Nanobody recognition of a bacterial TfoX N-terminal domain-containing protein

The target, a bacterial TfoX N-terminal domain-containing protein: MSAKKTASAIPAAKLALYDRLLATDQGIERKGATIPYTSTNGKMFTYLSPTGDLRLRLPDEDRDAFMKKYRTKPVVQSDVVMKDWVGVPSALFARTAELKPYLAMSRAYAARLGTKKGPSATSSRPGRPPAARAPARRTTPSR

The starting nanobody, numbered sequentially along the chain: EVQLVESGGGVVQPGGSLRLSCVASRINFRSSNFAWYRQTPGNQRDWLATIFGFGNTEYADSVKGRFTVSRDNAKNTVYLQMNSLRPEDTALYYCRDDYEGYWGQGTLVTVSS

Predicted complex (target, then binder):
């Protein structure tokens, strides 16, 4: 009997919601025994907290938009704000279809992080991903 | 500000073993994930292994079963134990933090008869 995948502290209902969300993308495998998570090329893009709360890894602009839209906060771990990470409110965790595009965004972001090249002297900068909303975007830092 | 210093590289015969170290400073080590990469001339850095702050590990298929990543939180050090080394494992090996994405300077491993 293979039993080492499920963390003992995470509610079964929360794990079921997680599996439902992950099933929306056939290329994603749930990993971890104590802390369930997902990753690509060694870069984690989702995980469950010890109490079963979903955390997502998102690029800065999308993370900020997510926090504003869903009134949620960055992840803090050991008194460190975890760059790129945001908490998913419990009510939203149950809304799989609404989360699906964020899961896809998170996976794509992590894939870019895992393929980042070495020092700039040896790298070329191929075309950046298009900023699909670039013409209307005003994200200029006030400085 | 984050500093990562790799060591432990050297010359070894095929089938041999080496243990690499990566000492991290100016980072919250316990909450950070760390990864090992390697690079051959003219190629991108290939991901090999990750150790997460919560202790889980992951490996690329090319090294799974031969390499083991571990950490010692008291020494702020990540290790890569490399066994059953092959000539194709010859590369410059880097560690990298997952939080800010800093790289170490690398340590050279040569597997040669």

All structures and binding outcomes described here were computed, and none was measured.

1. The first mutant carried D98->V/Y99->D in CDR3. Binder D98 had formed salt bridges with target K43 and R57, while binder Y99 lay against target V80 and M82 and hydrogen-bonded to the V81 backbone. The mutant was predicted to be a far weaker binder than the template, meaning the best design so far, here the starting nanobody. No reliable bound pose emerged, and the loss could not be divided between the mutations.

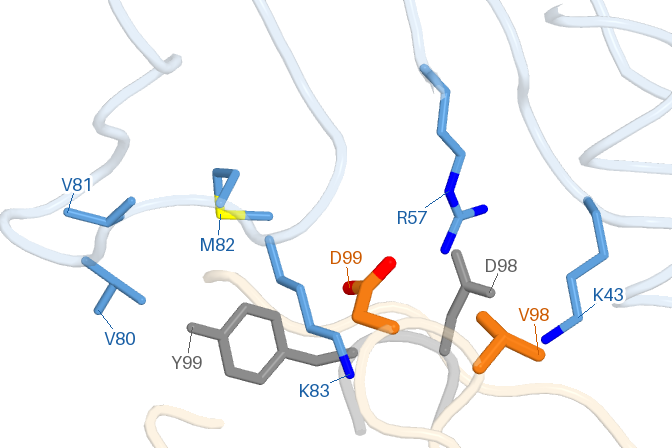
D98->V/Y99->D near target K43, R57 and V80 to K83, with old side chains gray, new ones orange and target residues blue. In every panel, a dashed line is a polar contact in that particular model; the text counts only contacts that most of the models share.

2. D98->G, made alone, removed the carboxylate that had paired with target K43 and R57. Computed binding came out far weaker than for the template. The complex could not be modelled with confidence. The aspartate probably anchored CDR3 to this basic patch, although the flexibility of glycine may also have unsettled the loop.

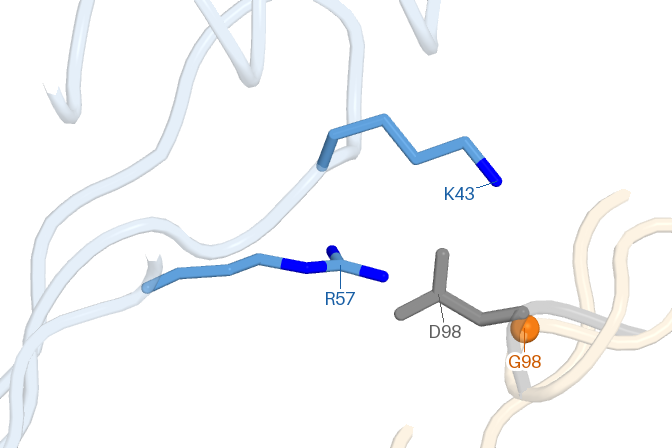
D98->G beside target K43 and R57.

3. F52->L/D98->R reversed the charge facing target K43 and R57 and replaced a CDR2 ring that had rested on target Y37 and M44. After these mutations, the binder was expected to hold the target much more loosely than the template did. Its placement was uncertain. Repulsion between the new arginine and the basic patch was a likely cause, while the effect of the leucine remained unknown.

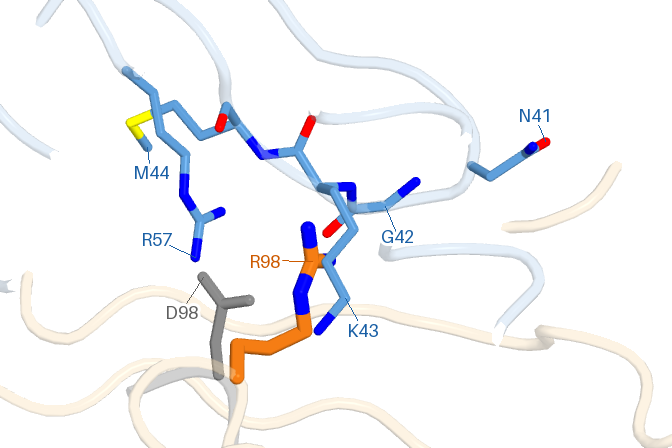
D98->R with target N41 to M44 and R57.

4. E58->H altered a CDR2 glutamate that had made a salt bridge with target K31 and hydrogen bonds with target Y37 and S39. Predicted binding was impaired, and no dependable pose was found. Histidine can form hydrogen bonds but is mostly neutral, so it presumably could not replace the ionic pairing with the lysine.

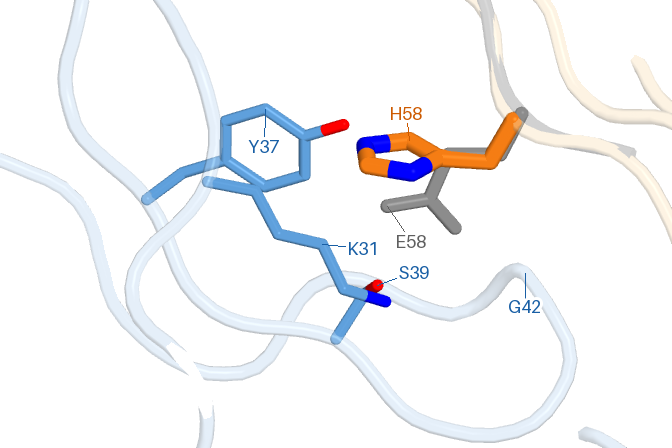
E58->H among target K31, Y37, S39 and G42.

5. E58->Q/E100->Q turned two binder acids into amides. They had been paired with target K31 and K83, respectively. For this mutant, the computed strength of binding shrank sharply, and the new contacts could not be assigned. Because glutamine nearly preserves the shape of glutamate, the result suggested that charge mattered at one or both sites.

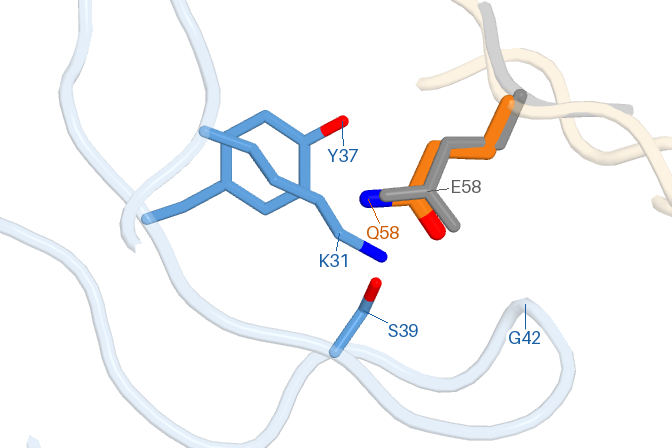
E58->Q beside target K31, Y37 and S39.

6. F54->W/E58->W enlarged two CDR2 residues. Binder F54 had nestled against target I35, Y37 and M44, and binder E58 had engaged target K31, Y37 and S39. The mutant was a much weaker binder than the template in the prediction, with no trustworthy pose. Loss of the acid might have sufficed, though crowding by either indole was also possible.

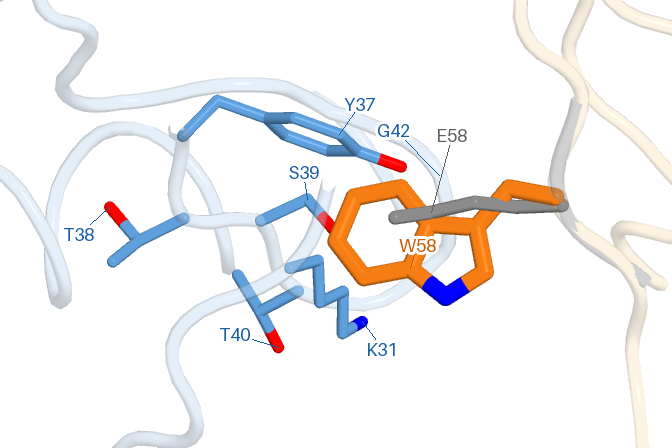
E58->W near target K31 and Y37 to T40.

7. R96->L/Y99->D changed two CDR3 residues. Binder R96 had stood near the like charges of target K43 and K116, and binder Y99 had covered target V80 and M82. With this pair, modelled binding came out weaker than for the template. The bound arrangement was unresolved. Any relief of repulsion was apparently outweighed, perhaps by the cost of putting a short acid beside nonpolar side chains.

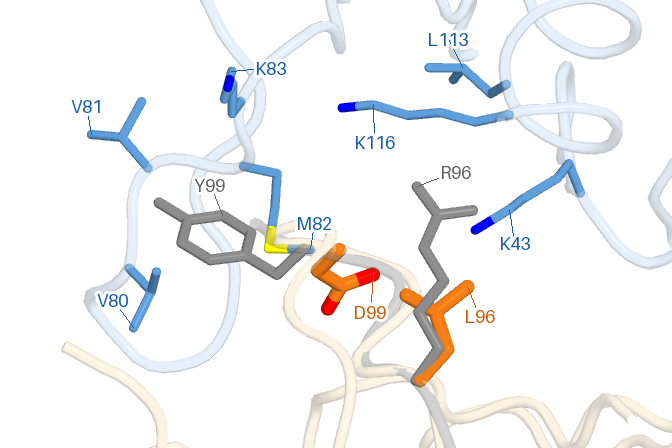
R96->L/Y99->D with target K43, V80 to K83, L113 and K116.

8. S31->L/T50->S changed a CDR1 serine that had grazed target Q77, S78 and M82, and a CDR2 threonine that had touched target G42 and hydrogen-bonded to its backbone. The binder was predicted to hold on more loosely than the template did. In a shifted pose, binder L31 met target Q77 and V80 and binder S50 kept the threonine's contacts, but binder Y99 came off target V80. The leucine may have displaced the tyrosine, although a cost from the missing threonine methyl could not be excluded.

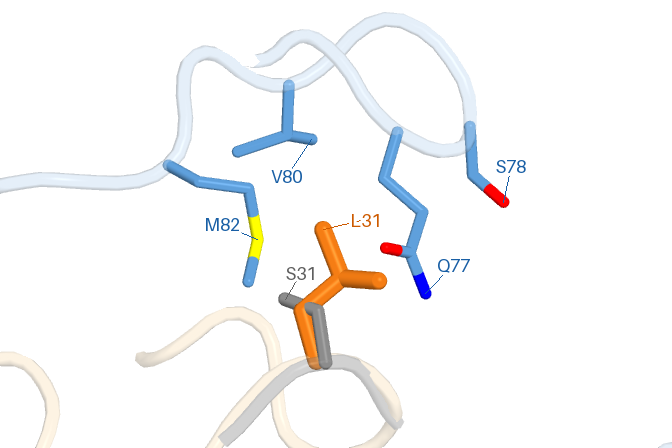
S31->L beside target Q77, S78, V80 and M82.

9. D98->V/Y99->P replaced the aspartate paired with target K43 and R57 and the tyrosine that had lain along target V80 to M82. Binding was severely impaired in the calculation, which gave no credible pose. The missing carboxylate was probably explanation enough, and proline may also have constrained the CDR3 backbone.

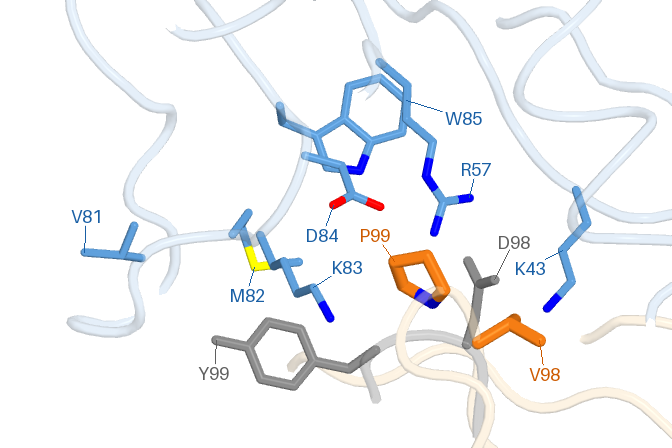
D98->V/Y99->P near target K43, R57 and V81 to W85.

10. E58->L/D98->E removed the acid facing target K31 and lengthened the one facing target K43 and R57. The predicted strength of binding shrank, and the contacts were left uncertain. The loss was milder than in the earlier mutants at binder position 98, which hinted that keeping the charge there helped. With leucine introduced alongside it, however, glutamate could not be judged alone.

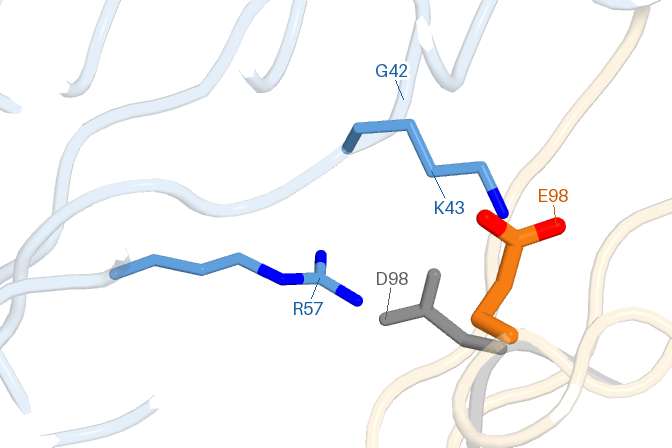
D98->E beside target G42, K43 and R57.

11. S31->Q/E58->A extended the serine that had brushed target Q77, S78 and M82 and truncated the glutamate bonded to target K31, Y37 and S39. This mutant was computed to be a far weaker binder than the template. It could not be placed reliably. Alanine offers none of the glutamate's polar interactions, a plausible reason for the loss, though the glutamine may have contributed.

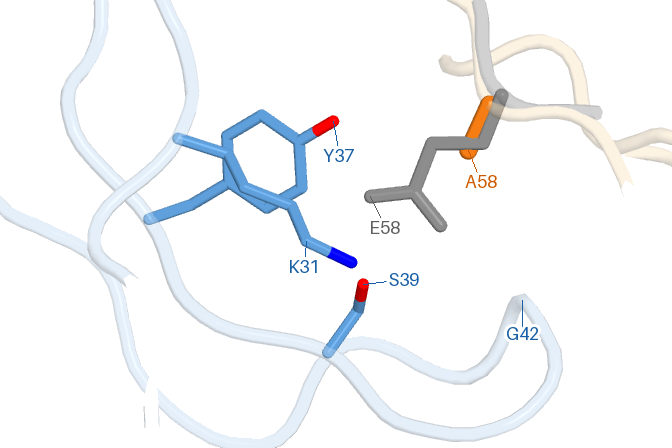
E58->A with target K31, Y37, S39 and G42.

12. D98->Q put a neutral amide in place of the acid that had bridged target K43 and R57. With this single mutation, predicted binding came out far weaker than for the template. No convincing pose was obtained. Since a polar side chain fared as poorly as glycine, the basic patch seemed to need a negative charge as well as hydrogen bonding.

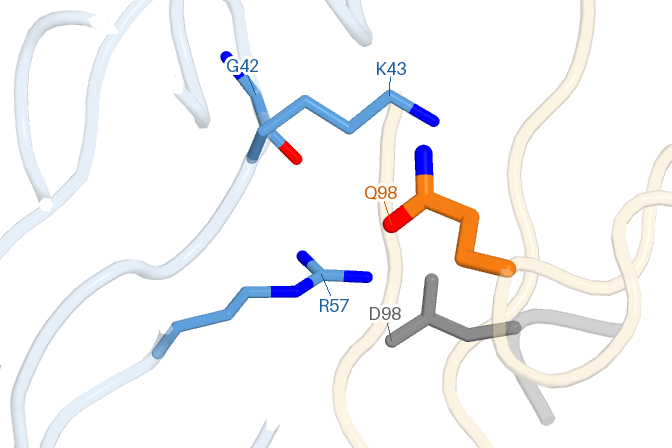
D98->Q near target G42, K43 and R57.

13. S31->G removed the small CDR1 side chain that had skimmed target Q77, S78 and M82. Afterward the binder was expected to grip the target more loosely than the template did. The pose moved, and the glycine made only glancing contact with target M82. Such faint contacts hardly explained the loss, which may instead have reflected a more flexible loop.

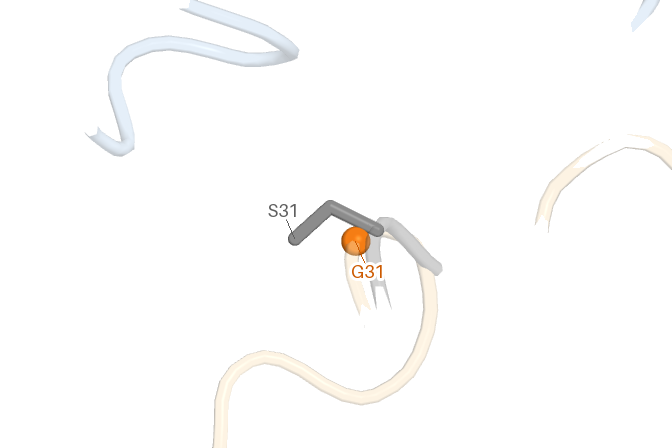
S31->G in the binder's CDR1.

14. N28->I placed a branched hydrocarbon in CDR1, where the asparagine had leaned on target V80. Predicted binding was improved, and this mutant became the template. The pose shifted, yet binder I28 had no persistent contact with the target, so the contacts did not account for the gain. An indirect effect on the shape of the loop was one possibility.

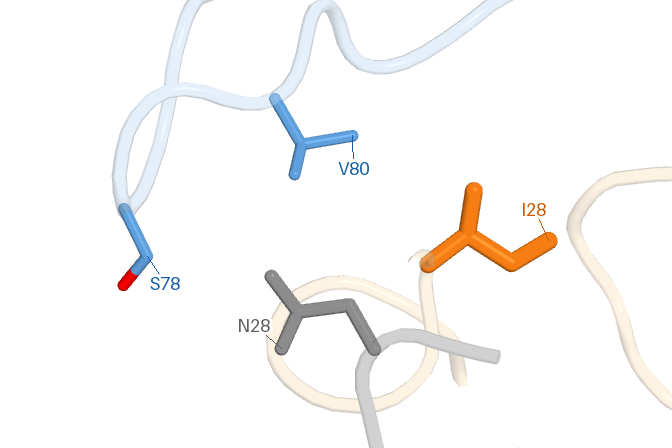
N28->I with target S78 and V80.

15. S31->K/D97->R added positive charge to the I28 template. Binder S31 had lightly touched target Q77, S78 and M82, while binder D97 in CDR3 had no regular partner on the target. The modelled strength of binding fell steeply, and no pose could be trusted. The added charge probably suited this lysine-rich surface poorly, or the aspartate may have been supporting its own loop.

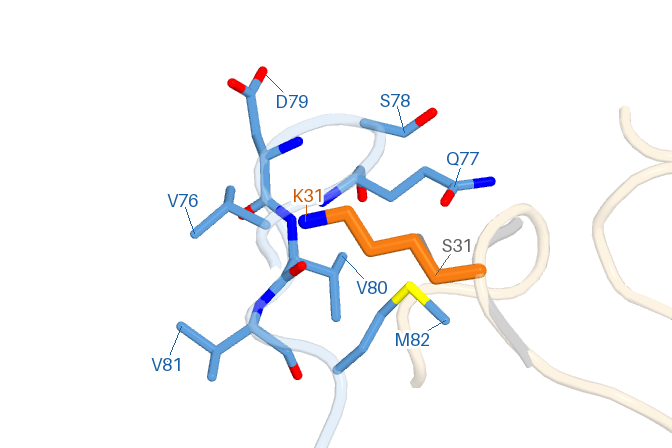
S31->K alongside target V76 to M82.

16. S31->V/N33->D changed the same serine, at the fringe of target Q77, S78 and M82, and a CDR1 asparagine without lasting target contact. The mutant was predicted to be a stronger binder than the template, and both mutations were carried forward with I28. Binder V31 settled against target V80 and M82. As the pose adjusted, binder R30 hydrogen-bonded to the target S78 backbone, the binder's framework Y37 bonded to target K43, and binder F52 reached target G42, while binder R96 lost a hydrogen bond to the target L113 backbone. Valine plausibly fitted the nonpolar patch, and the aspartate may have complemented the target's positive charge from a distance, but neither was tested alone.

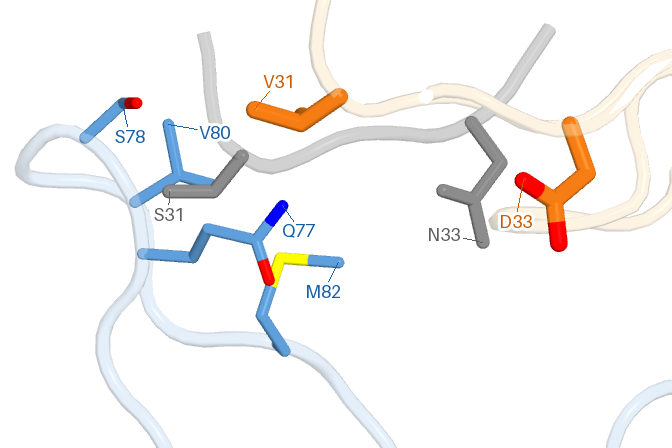
S31->V/N33->D with target Q77, S78, V80 and M82.

17. V31->Y/T50->S replaced the valine seated on target V80 and M82 and the threonine bonded to the target G42 backbone. Computed binding came out far weaker than for the template. Binder S50 kept the contacts with G42, but binder Y31 lay against target Q77 and S78 in an altered pose. Binder R30 lost its bond to target S78, binder Y102 left target S124, and binder E100 met target P130. The ring was probably too large for the valine's niche, although, as in mutant 8, its effect could not be separated from that of T50->S.

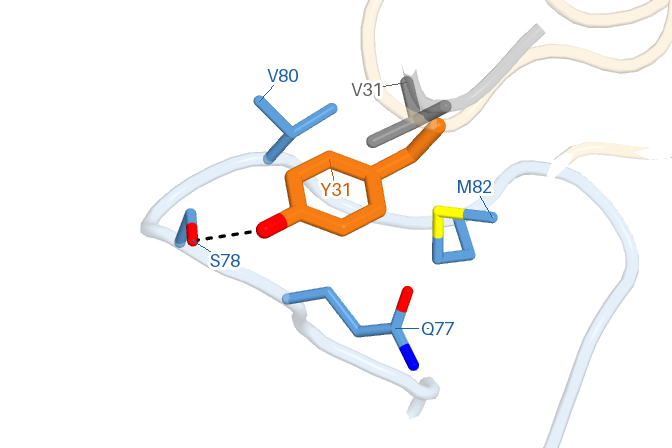
V31->Y beside target Q77, S78, V80 and M82.

18. I28->P/Y99->R changed CDR1 and CDR3 together. In the current template, binder I28 had come to rest on target V80, and binder Y99 touched target M82 and K83 while hydrogen-bonding to the V81 backbone. After these mutations, the binder was predicted to hold the target more tightly than the template did, and both were kept. Binder P28 still met target V80, and binder R99 retained the V81 bond and the K83 contact but not the M82 contact. The pose shifted, parting binder R30 from the target S78 backbone and binder Y102 from target S124. These contacts did not explain the gain. Proline may have stiffened CDR1, while arginine, unlike the short aspartate or proline tried earlier at position 99, may have matched the tyrosine's reach and its ability to donate a hydrogen bond.

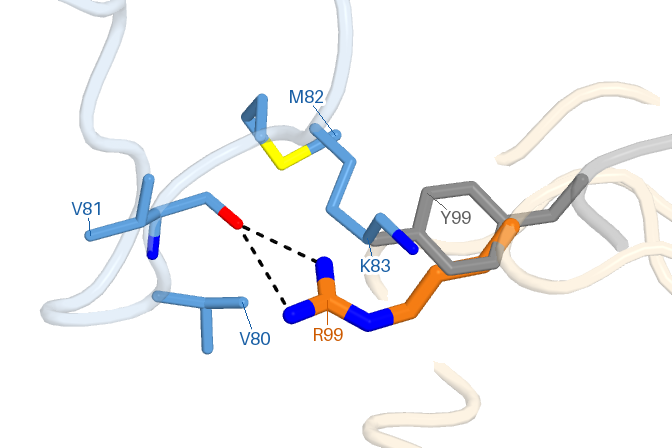
Y99->R alongside target V80, V81, M82 and K83.

Mutant 18 was the best design overall. It differed from the starting nanobody by N28->P/S31->V/N33->D/Y99->R and was predicted to bind far more strongly, through a confidently modelled interface.

Its sequence: EVQLVESGGGVVQPGGSLRLSCVASRIPFRVSDFAWYRQTPGNQRDWLATIFGFGNTEYADSVKGRFTVSRDNAKNTVYLQMNSLRPEDTALYYCRDDREGYWGQGTLVTVSS

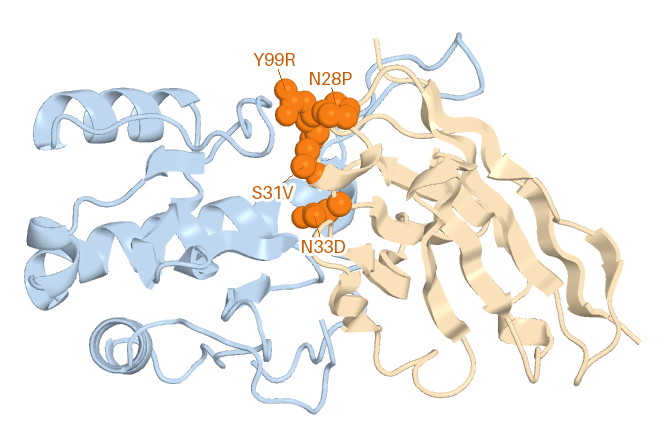
The whole final complex, with the target pale blue, the binder pale orange and the side chains that differ from the start as orange spheres.

The predictions favored, above all, a binder that met this target's basic residues with acids. The clearest case was binder D98 against target K43 and R57, where glycine or glutamine alone was very costly. Every mutant that replaced binder E58, the partner of target K31, Y37 and S39, also lost ground. Binder E100 paired with target K83, though its contribution was never isolated.

Around these charges, the favored design laid the aromatic rings of binder F52 and F54 on the surface around target M44, and binder T50 hydrogen-bonded to the target G42 backbone. These positions were changed only alongside others, so their tolerance remained uncertain. Facing the target loop from V80 to K83, the predictions favored compact nonpolar residues at binder positions 28 and 31 and a long hydrogen-bond donor at 99, with the caveat that V31 arrived together with D33, and P28 with R99. They argued against neutralizing or reversing the interface acids and against glycine at binder position 31. On the weaker evidence of paired mutations, they also disfavored long or bulky residues at 31, serine at 50, aspartate or proline at 99, and added positive charge at 31 and 97.